The target was General secretion pathway protein C from Yersinia.

Target sequence: MAEEIKNTIFFKRKYKEDDKEIIIEFENILNSPLYTGILKLVGVLEHTDKASSIAILEFKRKQNLYLEGDKIDAITIIKILKDRIIVNENGGYYTLVIL

Starting antibody Fv, numbered sequentially along each chain: VH: EVQLVESGGGLVQPGGSLRLSCAASGFTISFYIMNWVRQAPGKGLEWVGEIIIIGKKSTTHYAESVKGRFTISRDDSKNSLYLQMNSLKTEDTAVYYCARIGPFDFFGSSDYYNEGPWGQGTTVTVSS VL: DIVMTQTPLSLSVTPGQPASISCKSSQSLVFDDGNSYLNWVLQKPGQSPQRLIYEASNRDSGVPDRFSGSGSGTDFTLKISRVEAEDVGVYYCMQEYEEPTFGQGTKLEIK

Predicted structure:
């Protein structure tokens, strides 16, 4: 069941059977494949308020700072983690790791 | 500056219906647990229900006192929650708060320390 | 549902004196990680509630160190080492072990 996904969805709450679909969606996002496009993750500045964490991304040799929810063309920044980010591109979830 | 703003409260007769809205700004509701909590006049806080949101998927849970009568929904395009209240009773009279409550740890990126905000509340009065 | 019971329901405290609030849950709040999922929430007069303590004993950012939480399992305590005028309000314990439930509240006043 869900305890195999690093025991950290919803701050370790008890799961109910009708929570199954959101647990599966979380697992799919967590295990998203590597991004293979032109956008490159250069670094992450973690903040204790995670909504204020910053991703440093390179696009066409220009680096910019991004927050969760920001968009770059068809890509939305979904989550900024310690050494990677998760993005959504056209409905698909992908992971960017630091070069 | 994260904010929640409730609206839609008012006076309604027993058996009536009312829909409350909660507009979120400064964060997106798409990866959070969002809640409704109420407070009857002179009384304590009472949890009403929650919607747990992961992207396009969500699930809801309700307090027994409102189950079958209240429904929580969302509109992602407006970054908003709704509380549809049907078959209202005088004991539903309260200030209704929308709140980001509940632990959330999305794979080592915990927002747990930033629980909140709570809205300012909207008043529902159920009286004949 | 997990029932949360607070005592006392009301406190009147001289400024500078300590205060202590007890909270008891109808079942254990200890999760598989060994932590107790119990929060303390303060509602100041005319304001929305705000969290003070999470996981029984951790202070939120900006909460003065005169506030401390303790306990595990079913028995929890919030202590204020020296009550100040700004501490007036209603204190609630709240569990997040499952769908949240609140205690009745403890009203703190200055005498």
């Amino acid at each position: 069941m869900a305890e195999e996904i690093k025991n950290t969805i919803f701050f370790k709450r008890k799961y109910k059977e009708d929570d199954k679909e959101i647990i599966i969606e979380f697992e799919n996002i967590l295990n998203s494949p590597l991004y293979t496009g032109i956008l490159k993750l250069v670094g992450v500045l973690e903040h204790t308020d995670k909504a204020s964490s910053i991703a440093i991304l390179e696009f066409k040799r220009k680096q910019n700072l991004y927050l969760e929810g920001d968009k770059i063309d068809a890509i939305t920044i979904i989550k900024i983690l310690k050494d990677r980010i998760i993005v959504n591109e056209n409905g698909g979830y992908y992971t960017l790791v630091i070069l | 500056e994260v904010q929640l703003v409730e609206s839609g409260g008012g006076l309604v007769q027993p058996g009536g219906s009312l829909r409350l809205s909660c507009a979120a700004s400064g964060f997106t509701i798409s990866f959070y647990i969002m809640n409704w909590v109420r407070q009857a006049p002179g009384k304590g806080l009472e949890w009403v229900g929650e919607i747990i949101i992961i992207g396009k998927k969500s699930t809801t849970h309700y307090a027994e006192s409102v189950k079958g009568r209240f429904t929580i929904s969302r509109d992602d395009s407006k970054n908003s929650l709704y509380l549809q209240m049907n078959s209202l009773k005088t004991e539903d009279t309260a200030v209704y708060y929308c709140a980001r409550i509940g632990p959330f740890d999305f794979f080592g990126s915990s927002d747990y320390y930033n629980e909140g905000p709570w809205g300012q509340g909207t008043t529902v009065t159920v009286s004949s | 549902d997990i029932v949360m019971t607070q005592t006392p329901l009301s406190l009147s405290v001289t400024p500078g004196q300590p205060a202590s609030i007890s909270c008891k849950s109808s079942q254990s709040l200890v999760f598989d990680d060994g932590n107790s999922y119990l929060n303390w929430v303060l509602q100041k007069p005319g304001q929305s509630p705000q969290r003070l303590i999470y996981e029984a004993s951790n202070r939120d950012s900006g909460v003065p160190d005169r506030f401390s939480g303790s306990g595990s399992g079913t028995d929890f305590t919030l202590k204020i080492s020296r009550v100040e005028a700004e501490d007036v309000g209603v204190y609630y314990c709240m569990q997040e072990y499952e769908e949240p439930t609140f205690g009745q509240g403890t009203k703190l006043e200055i005498k």

All structures and outcomes described here were computed rather than measured.

The first step changed heavy-chain Ile52 to Gln, heavy-chain Gly55 to Val and light-chain Tyr97 to Asp. The variant's predicted grip on the target was far looser than before. In the starting design, Ile52 had rested against target Ile22, Gly55 had grazed target Tyr93, and Tyr97 had lain against target Lys14. The variant could not be placed reliably, so its contacts were unknown and no single edit could be blamed. The starting design remained the baseline.

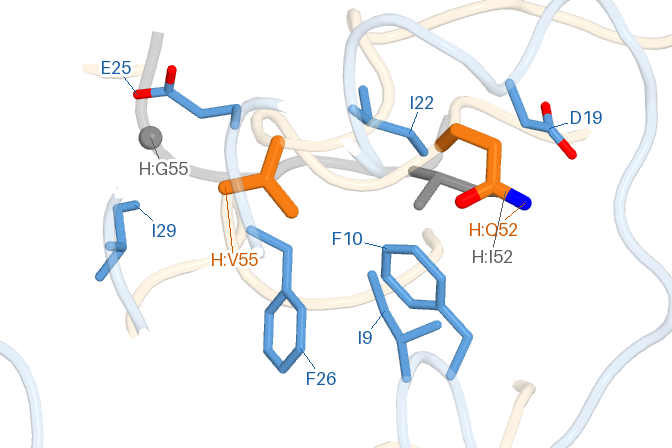
Heavy-chain Ile52 to Gln and Gly55 to Val, laid onto the earlier pose near target Ile22, Glu25 and Phe26, with old side chains gray, new ones orange and target residues blue. In every panel, a dashed line is a polar contact in that particular model; the text goes by what most predictions agree on, which may be fewer bonds.

Next, heavy-chain Ser110 to Phe, in CDR-H3, was set against the baseline, and its computed binding was indistinguishable. The serine had lacked a steady partner, whereas the ring leaned on target Lys12, as did heavy-chain Asp105. Covering more of a flexible lysine apparently added little, and the edit was dropped.

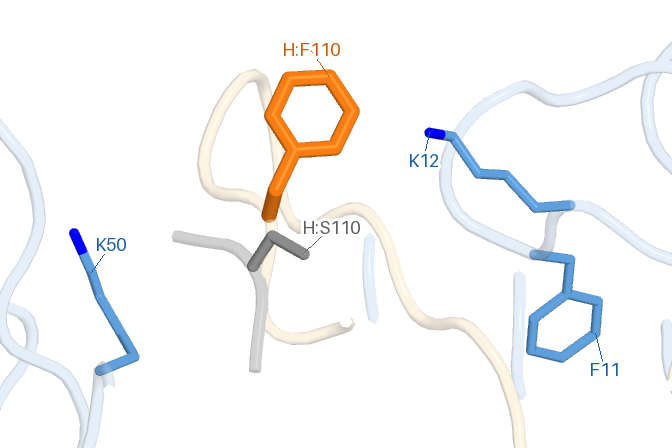
Heavy-chain Ser110 to Phe, with target Phe11, Lys12 and Lys50.

Light-chain Phe31 to Asn, in CDR-L1, gave a complex modelled to hold about as tightly as the baseline. Packing against target Lys12 and Arg13 gave way to a hydrogen bond with the Lys12 backbone, and light-chain Glu55 formed a salt bridge to that lysine. The polar gains may have offset the lost ring. Phe31 stayed.

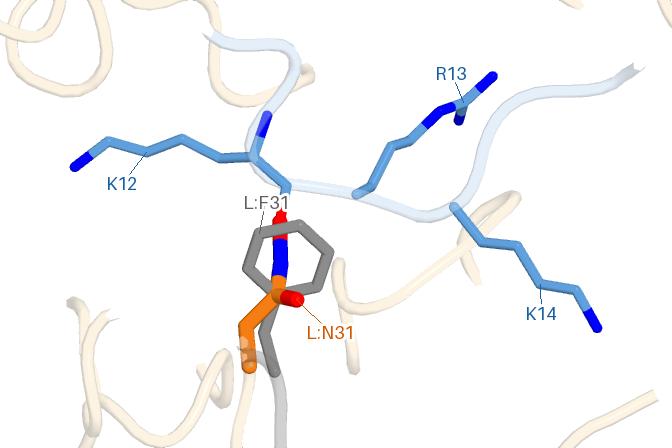
Light-chain Phe31 to Asn, with target Lys12, Arg13 and Lys14.

With heavy-chain Phe106 to Tyr, Ser110 to Leu and Tyr112 to Met, the antibody was expected to bind about as strongly as before. Phe106 had nestled against target Phe26, Ile29 and Lys79, but the tyrosine only brushed target Lys50. Positions 110 and 112 still had no steady partner. New contacts possibly compensated, including heavy-chain Phe107 with target Phe26 and heavy-chain Phe31 with target Lys79. None of the edits was kept.

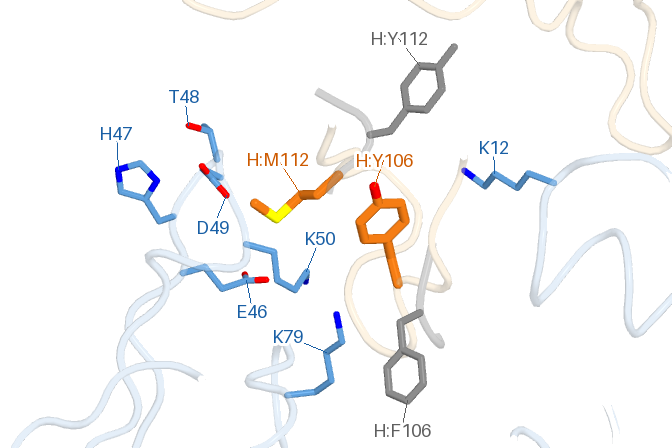
Heavy-chain Phe106 to Tyr and Tyr112 to Met, with target Asp49, Lys50 and Lys79.

For heavy-chain Pro103 to Ala, in CDR-H3, affinity was estimated to be higher than the baseline's. Proline had pressed against target Arg13, while alanine only skimmed target Phe11 and Lys12. The gains lay nearby: heavy-chain Arg100 formed a salt bridge with target Asp49, and heavy-chain Asp105 settled against target Phe10 with a hydrogen bond between their backbones. Proline restricts backbone geometry, so its removal probably let the loop fit better. This variant became the baseline.

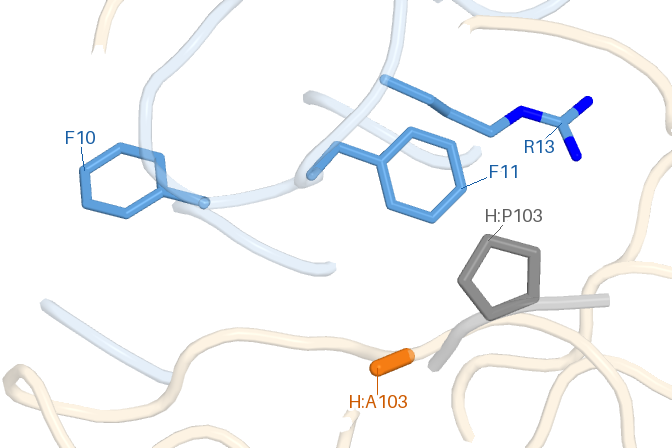
Heavy-chain Pro103 to Ala, with target Phe10, Phe11 and Arg13.

The next step combined heavy-chain Asp111 to Ser, heavy-chain Gly116 to Ser and light-chain Glu96 to Leu. The predicted grip was looser. Position 111 lost its salt bridge to target Lys79 and its packing against target Lys50, position 116 lost a faint contact with target Asp49, and position 96 stayed marginal. The pose shifted, parting heavy-chain Tyr32 from target Glu68 and heavy-chain Arg100 from target Asp49. These polar losses plausibly mattered, though no edit was isolated, and all were discarded.

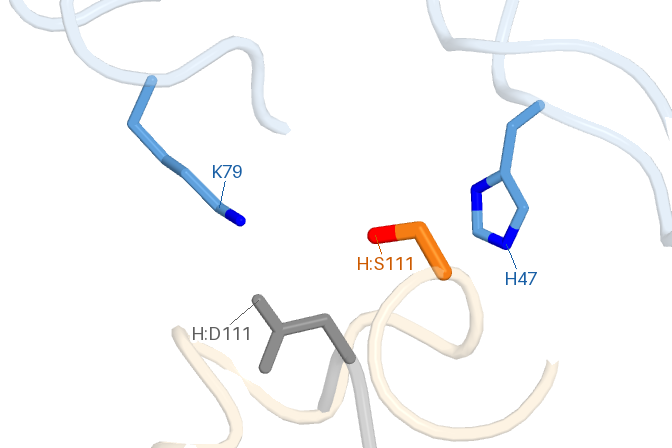
Heavy-chain Asp111 to Ser, with the old binder laid onto the new pose near target His47 and Lys79.

Heavy-chain Thr28 to Phe, Ser110 to Asp and Asn114 to Tyr were together compared with the baseline, and computed binding was inferior. Phe28 lay against target Glu68 and Gly69. Asp110 paired with target Lys12, but light-chain Asp33 lost its own bridge to that lysine. Tyr114 gave up asparagine's hydrogen bond to the target Thr48 backbone and its packing against target Thr48 and Asp49. The losses seemed to outweigh the gains, and the baseline stood.

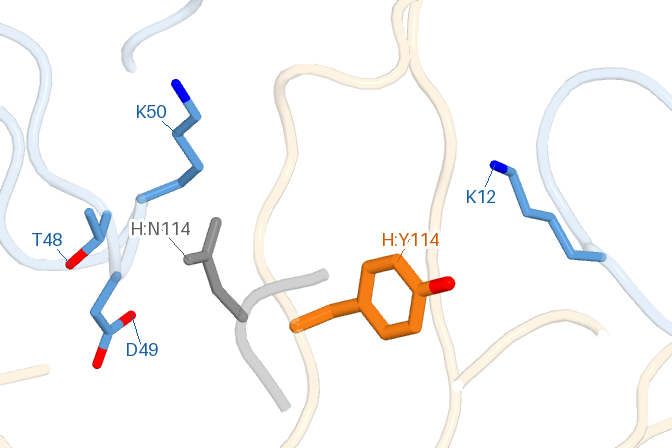
Heavy-chain Asn114 to Tyr, with target Thr48, Asp49 and Lys50.

After heavy-chain Phe104 to Tyr, the modelled complex was about as tight as the baseline. The more polar ring left target Phe11 and Phe26 for target Lys12, and the pose moved. Heavy-chain Phe31 and Tyr32 lost contacts, while heavy-chain Phe106 reached target Phe11, and heavy-chain Lys57 and Asp105 bridged to target Glu25 and Lys79, respectively. This apparently even trade was not adopted.

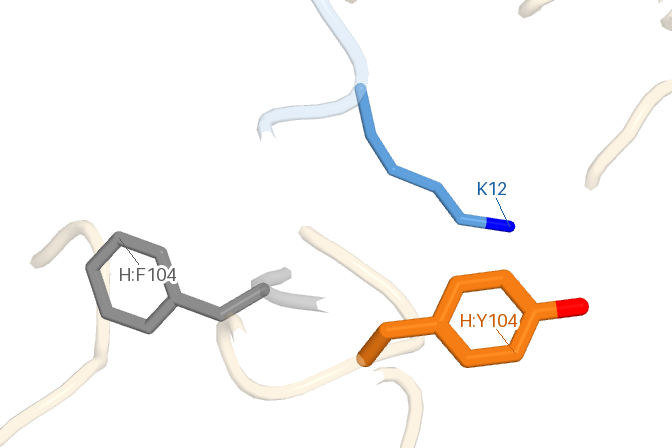
Heavy-chain Phe104 to Tyr, with the old binder laid onto the new pose near target Lys12.

Edited by heavy-chain Ile54 to Asp, in CDR-H2, the antibody was predicted to bind less strongly. Both side chains sat against Ile22, Glu25 and Phe26 on a target helix, but aspartate brought a negative charge close to Glu25. Repulsion and the cost of placing charge against nonpolar groups were likely causes. The bridge from heavy-chain Arg100 to target Asp49 also broke, and new CDR-H1 contacts did not compensate. Ile54 was retained.

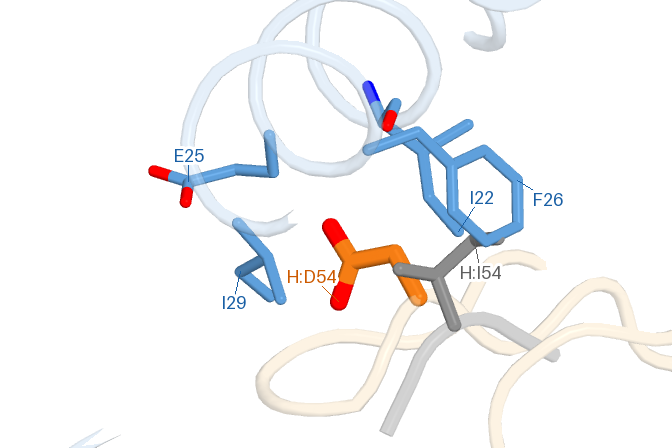
Heavy-chain Ile54 to Asp, with target Ile22, Glu25, Phe26 and Ile29.

Light-chain Glu98 to Asp, in CDR-L3, had an estimated affinity above the baseline's. Glutamate had only grazed target Arg13 and Lys14, whereas aspartate rested against Lys14 and formed a salt bridge with target Lys16. Since the charge was unchanged, the shorter side chain presumably positioned it better. The edit joined the baseline.

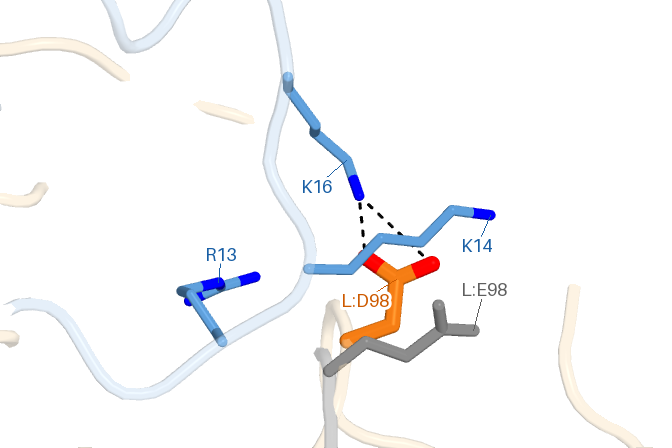
Light-chain Glu98 to Asp, with target Arg13, Lys14 and Lys16.

Light-chain Asp98 to Ser followed, and the computed grip was looser than before. Serine made only glancing contact with target Arg13, Lys14 and Lys16, and the salt bridge disappeared. This suggested that a short side chain was insufficient without the charge. Asp98 stayed.

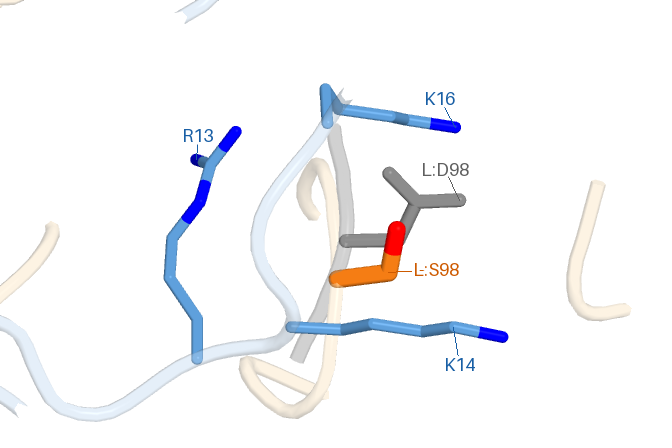
Light-chain Asp98 to Ser, with target Arg13, Lys14 and Lys16.

When light-chain Asp32 to Glu was set against the baseline, predicted binding was indistinguishable. Neither acid at this CDR-L1 position engaged the target steadily, and a hydrogen bond gained between heavy-chain Asn114 and the target Thr48 backbone made no evident difference. The baseline was unchanged.

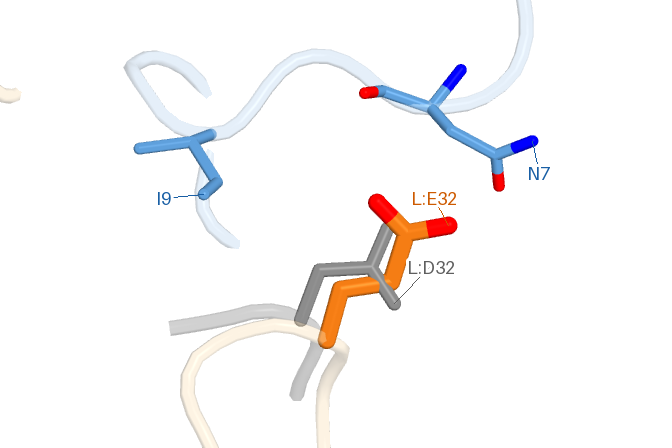
Light-chain Asp32 to Glu, with target Asn7 and Ile9.

Another step combined heavy-chain Ser109 to Asp with light-chain Asp32 to Glu and Pro100 to Gln. The modelled complex held more tightly than the baseline. Where serine had scarcely reached the target, Asp109 formed a salt bridge with target Lys50, despite the like charge of target Glu46 nearby. Glu32 brushed target Ile9, position 100 still lacked a steady partner, and light-chain Asp98 gained a bridge to target Lys14. The new charge pairs offered a plausible explanation, but no edit could be credited alone. All three entered the baseline.

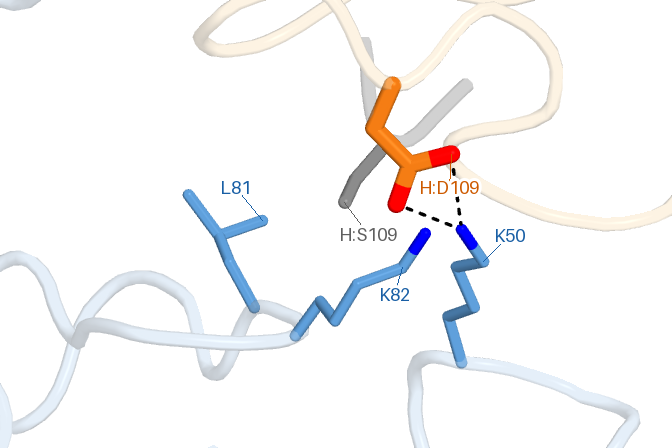
Heavy-chain Ser109 to Asp, with target Lys50, Leu81 and Lys82.

With heavy-chain Ile54 to Ala, Phe106 to Leu and Asp111 to Asn, the antibody was expected to bind less strongly. Ala54 kept its helical partners, and Asn111 made fuller contact with target Lys50. However, Phe106 had spanned target Phe26, Lys79, Leu81 and Ile86, whereas leucine merely grazed target Leu30, which heavy-chain Phe107 no longer reached. Thinner hydrophobic packing was a likely cause, although the edits were not separated. All were rejected.

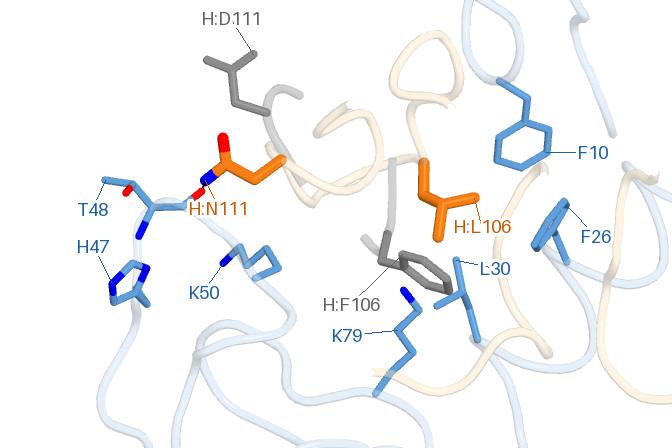
Heavy-chain Phe106 to Leu and Asp111 to Asn, with target Phe26, Leu30, Lys50 and Lys79.

For the reversal of heavy-chain Ala103 to Pro, affinity was estimated to be lower than the baseline's. Proline pressed against target Lys12 and Arg13, where alanine had made only faint contacts. Yet heavy-chain Phe104, Asp105 and Phe107 lost their packing against target Phe26, Phe10 and Arg84, respectively. This again suggested that position 103 acted through the shape of its loop. Alanine was kept.

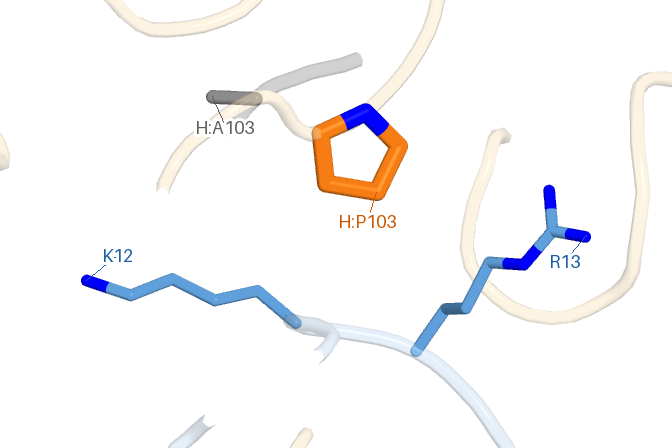
Heavy-chain Ala103 to Pro, with target Lys12 and Arg13.

The best design carried heavy-chain Pro103 to Ala and Ser109 to Asp, with light-chain Asp32 to Glu, Glu98 to Asp and Pro100 to Gln. Its predicted binding was far better than the starting design's, with moderate confidence in the modelled interface.

Final sequence: VH: EVQLVESGGGLVQPGGSLRLSCAASGFTISFYIMNWVRQAPGKGLEWVGEIIIIGKKSTTHYAESVKGRFTISRDDSKNSLYLQMNSLKTEDTAVYYCARIGAFDFFGDSDYYNEGPWGQGTTVTVSS VL: DIVMTQTPLSLSVTPGQPASISCKSSQSLVFEDGNSYLNWVLQKPGQSPQRLIYEASNRDSGVPDRFSGSGSGTDFTLKISRVEAEDVGVYYCMQEYDEQTFGQGTKLEIK

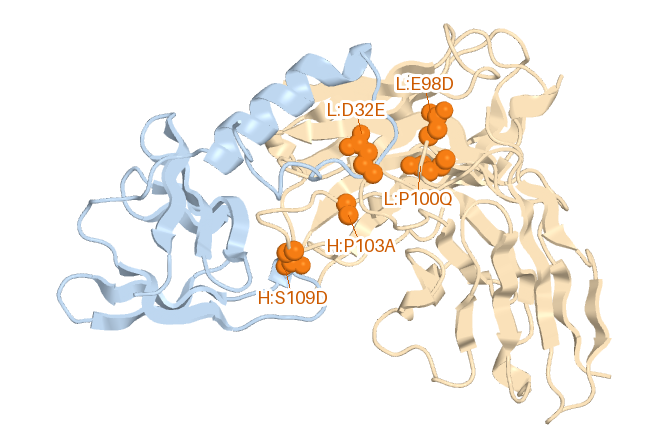
The final complex, with the target pale blue, the binder pale orange and side chains that differ from the start as orange spheres.

Overall, the predictions favored a hydrophobic center bordered by well-placed charges. Heavy-chain Phe31, Ile54, Phe104, Phe106 and Phe107 covered the target's nonpolar surface, including Phe11, Ile22, Phe26, Ile29, Leu81 and Ile86. Alanine was preferred to proline at heavy-chain 103, apparently helping its neighbors settle. Around this center, acids met the target's basic residues: heavy-chain Glu50 paired with Arg13, heavy-chain Asp105 and light-chain Asp33 with Lys12, heavy-chain Asp109 with Lys50, and light-chain Asp98 and Glu99 with Lys16. At light-chain 98, aspartate surpassed both glutamate and serine.

The predictions disfavored an acid at heavy-chain 54 and proline at heavy-chain 103. Less certainly, because the edits were grouped, they argued against replacing heavy-chain Ile52, Gly55, Asp111 or Asn114 or light-chain Tyr97, and against removing the aromatic ring at heavy-chain 106. Extra contact by one side chain counted for little when its neighbors lost theirs.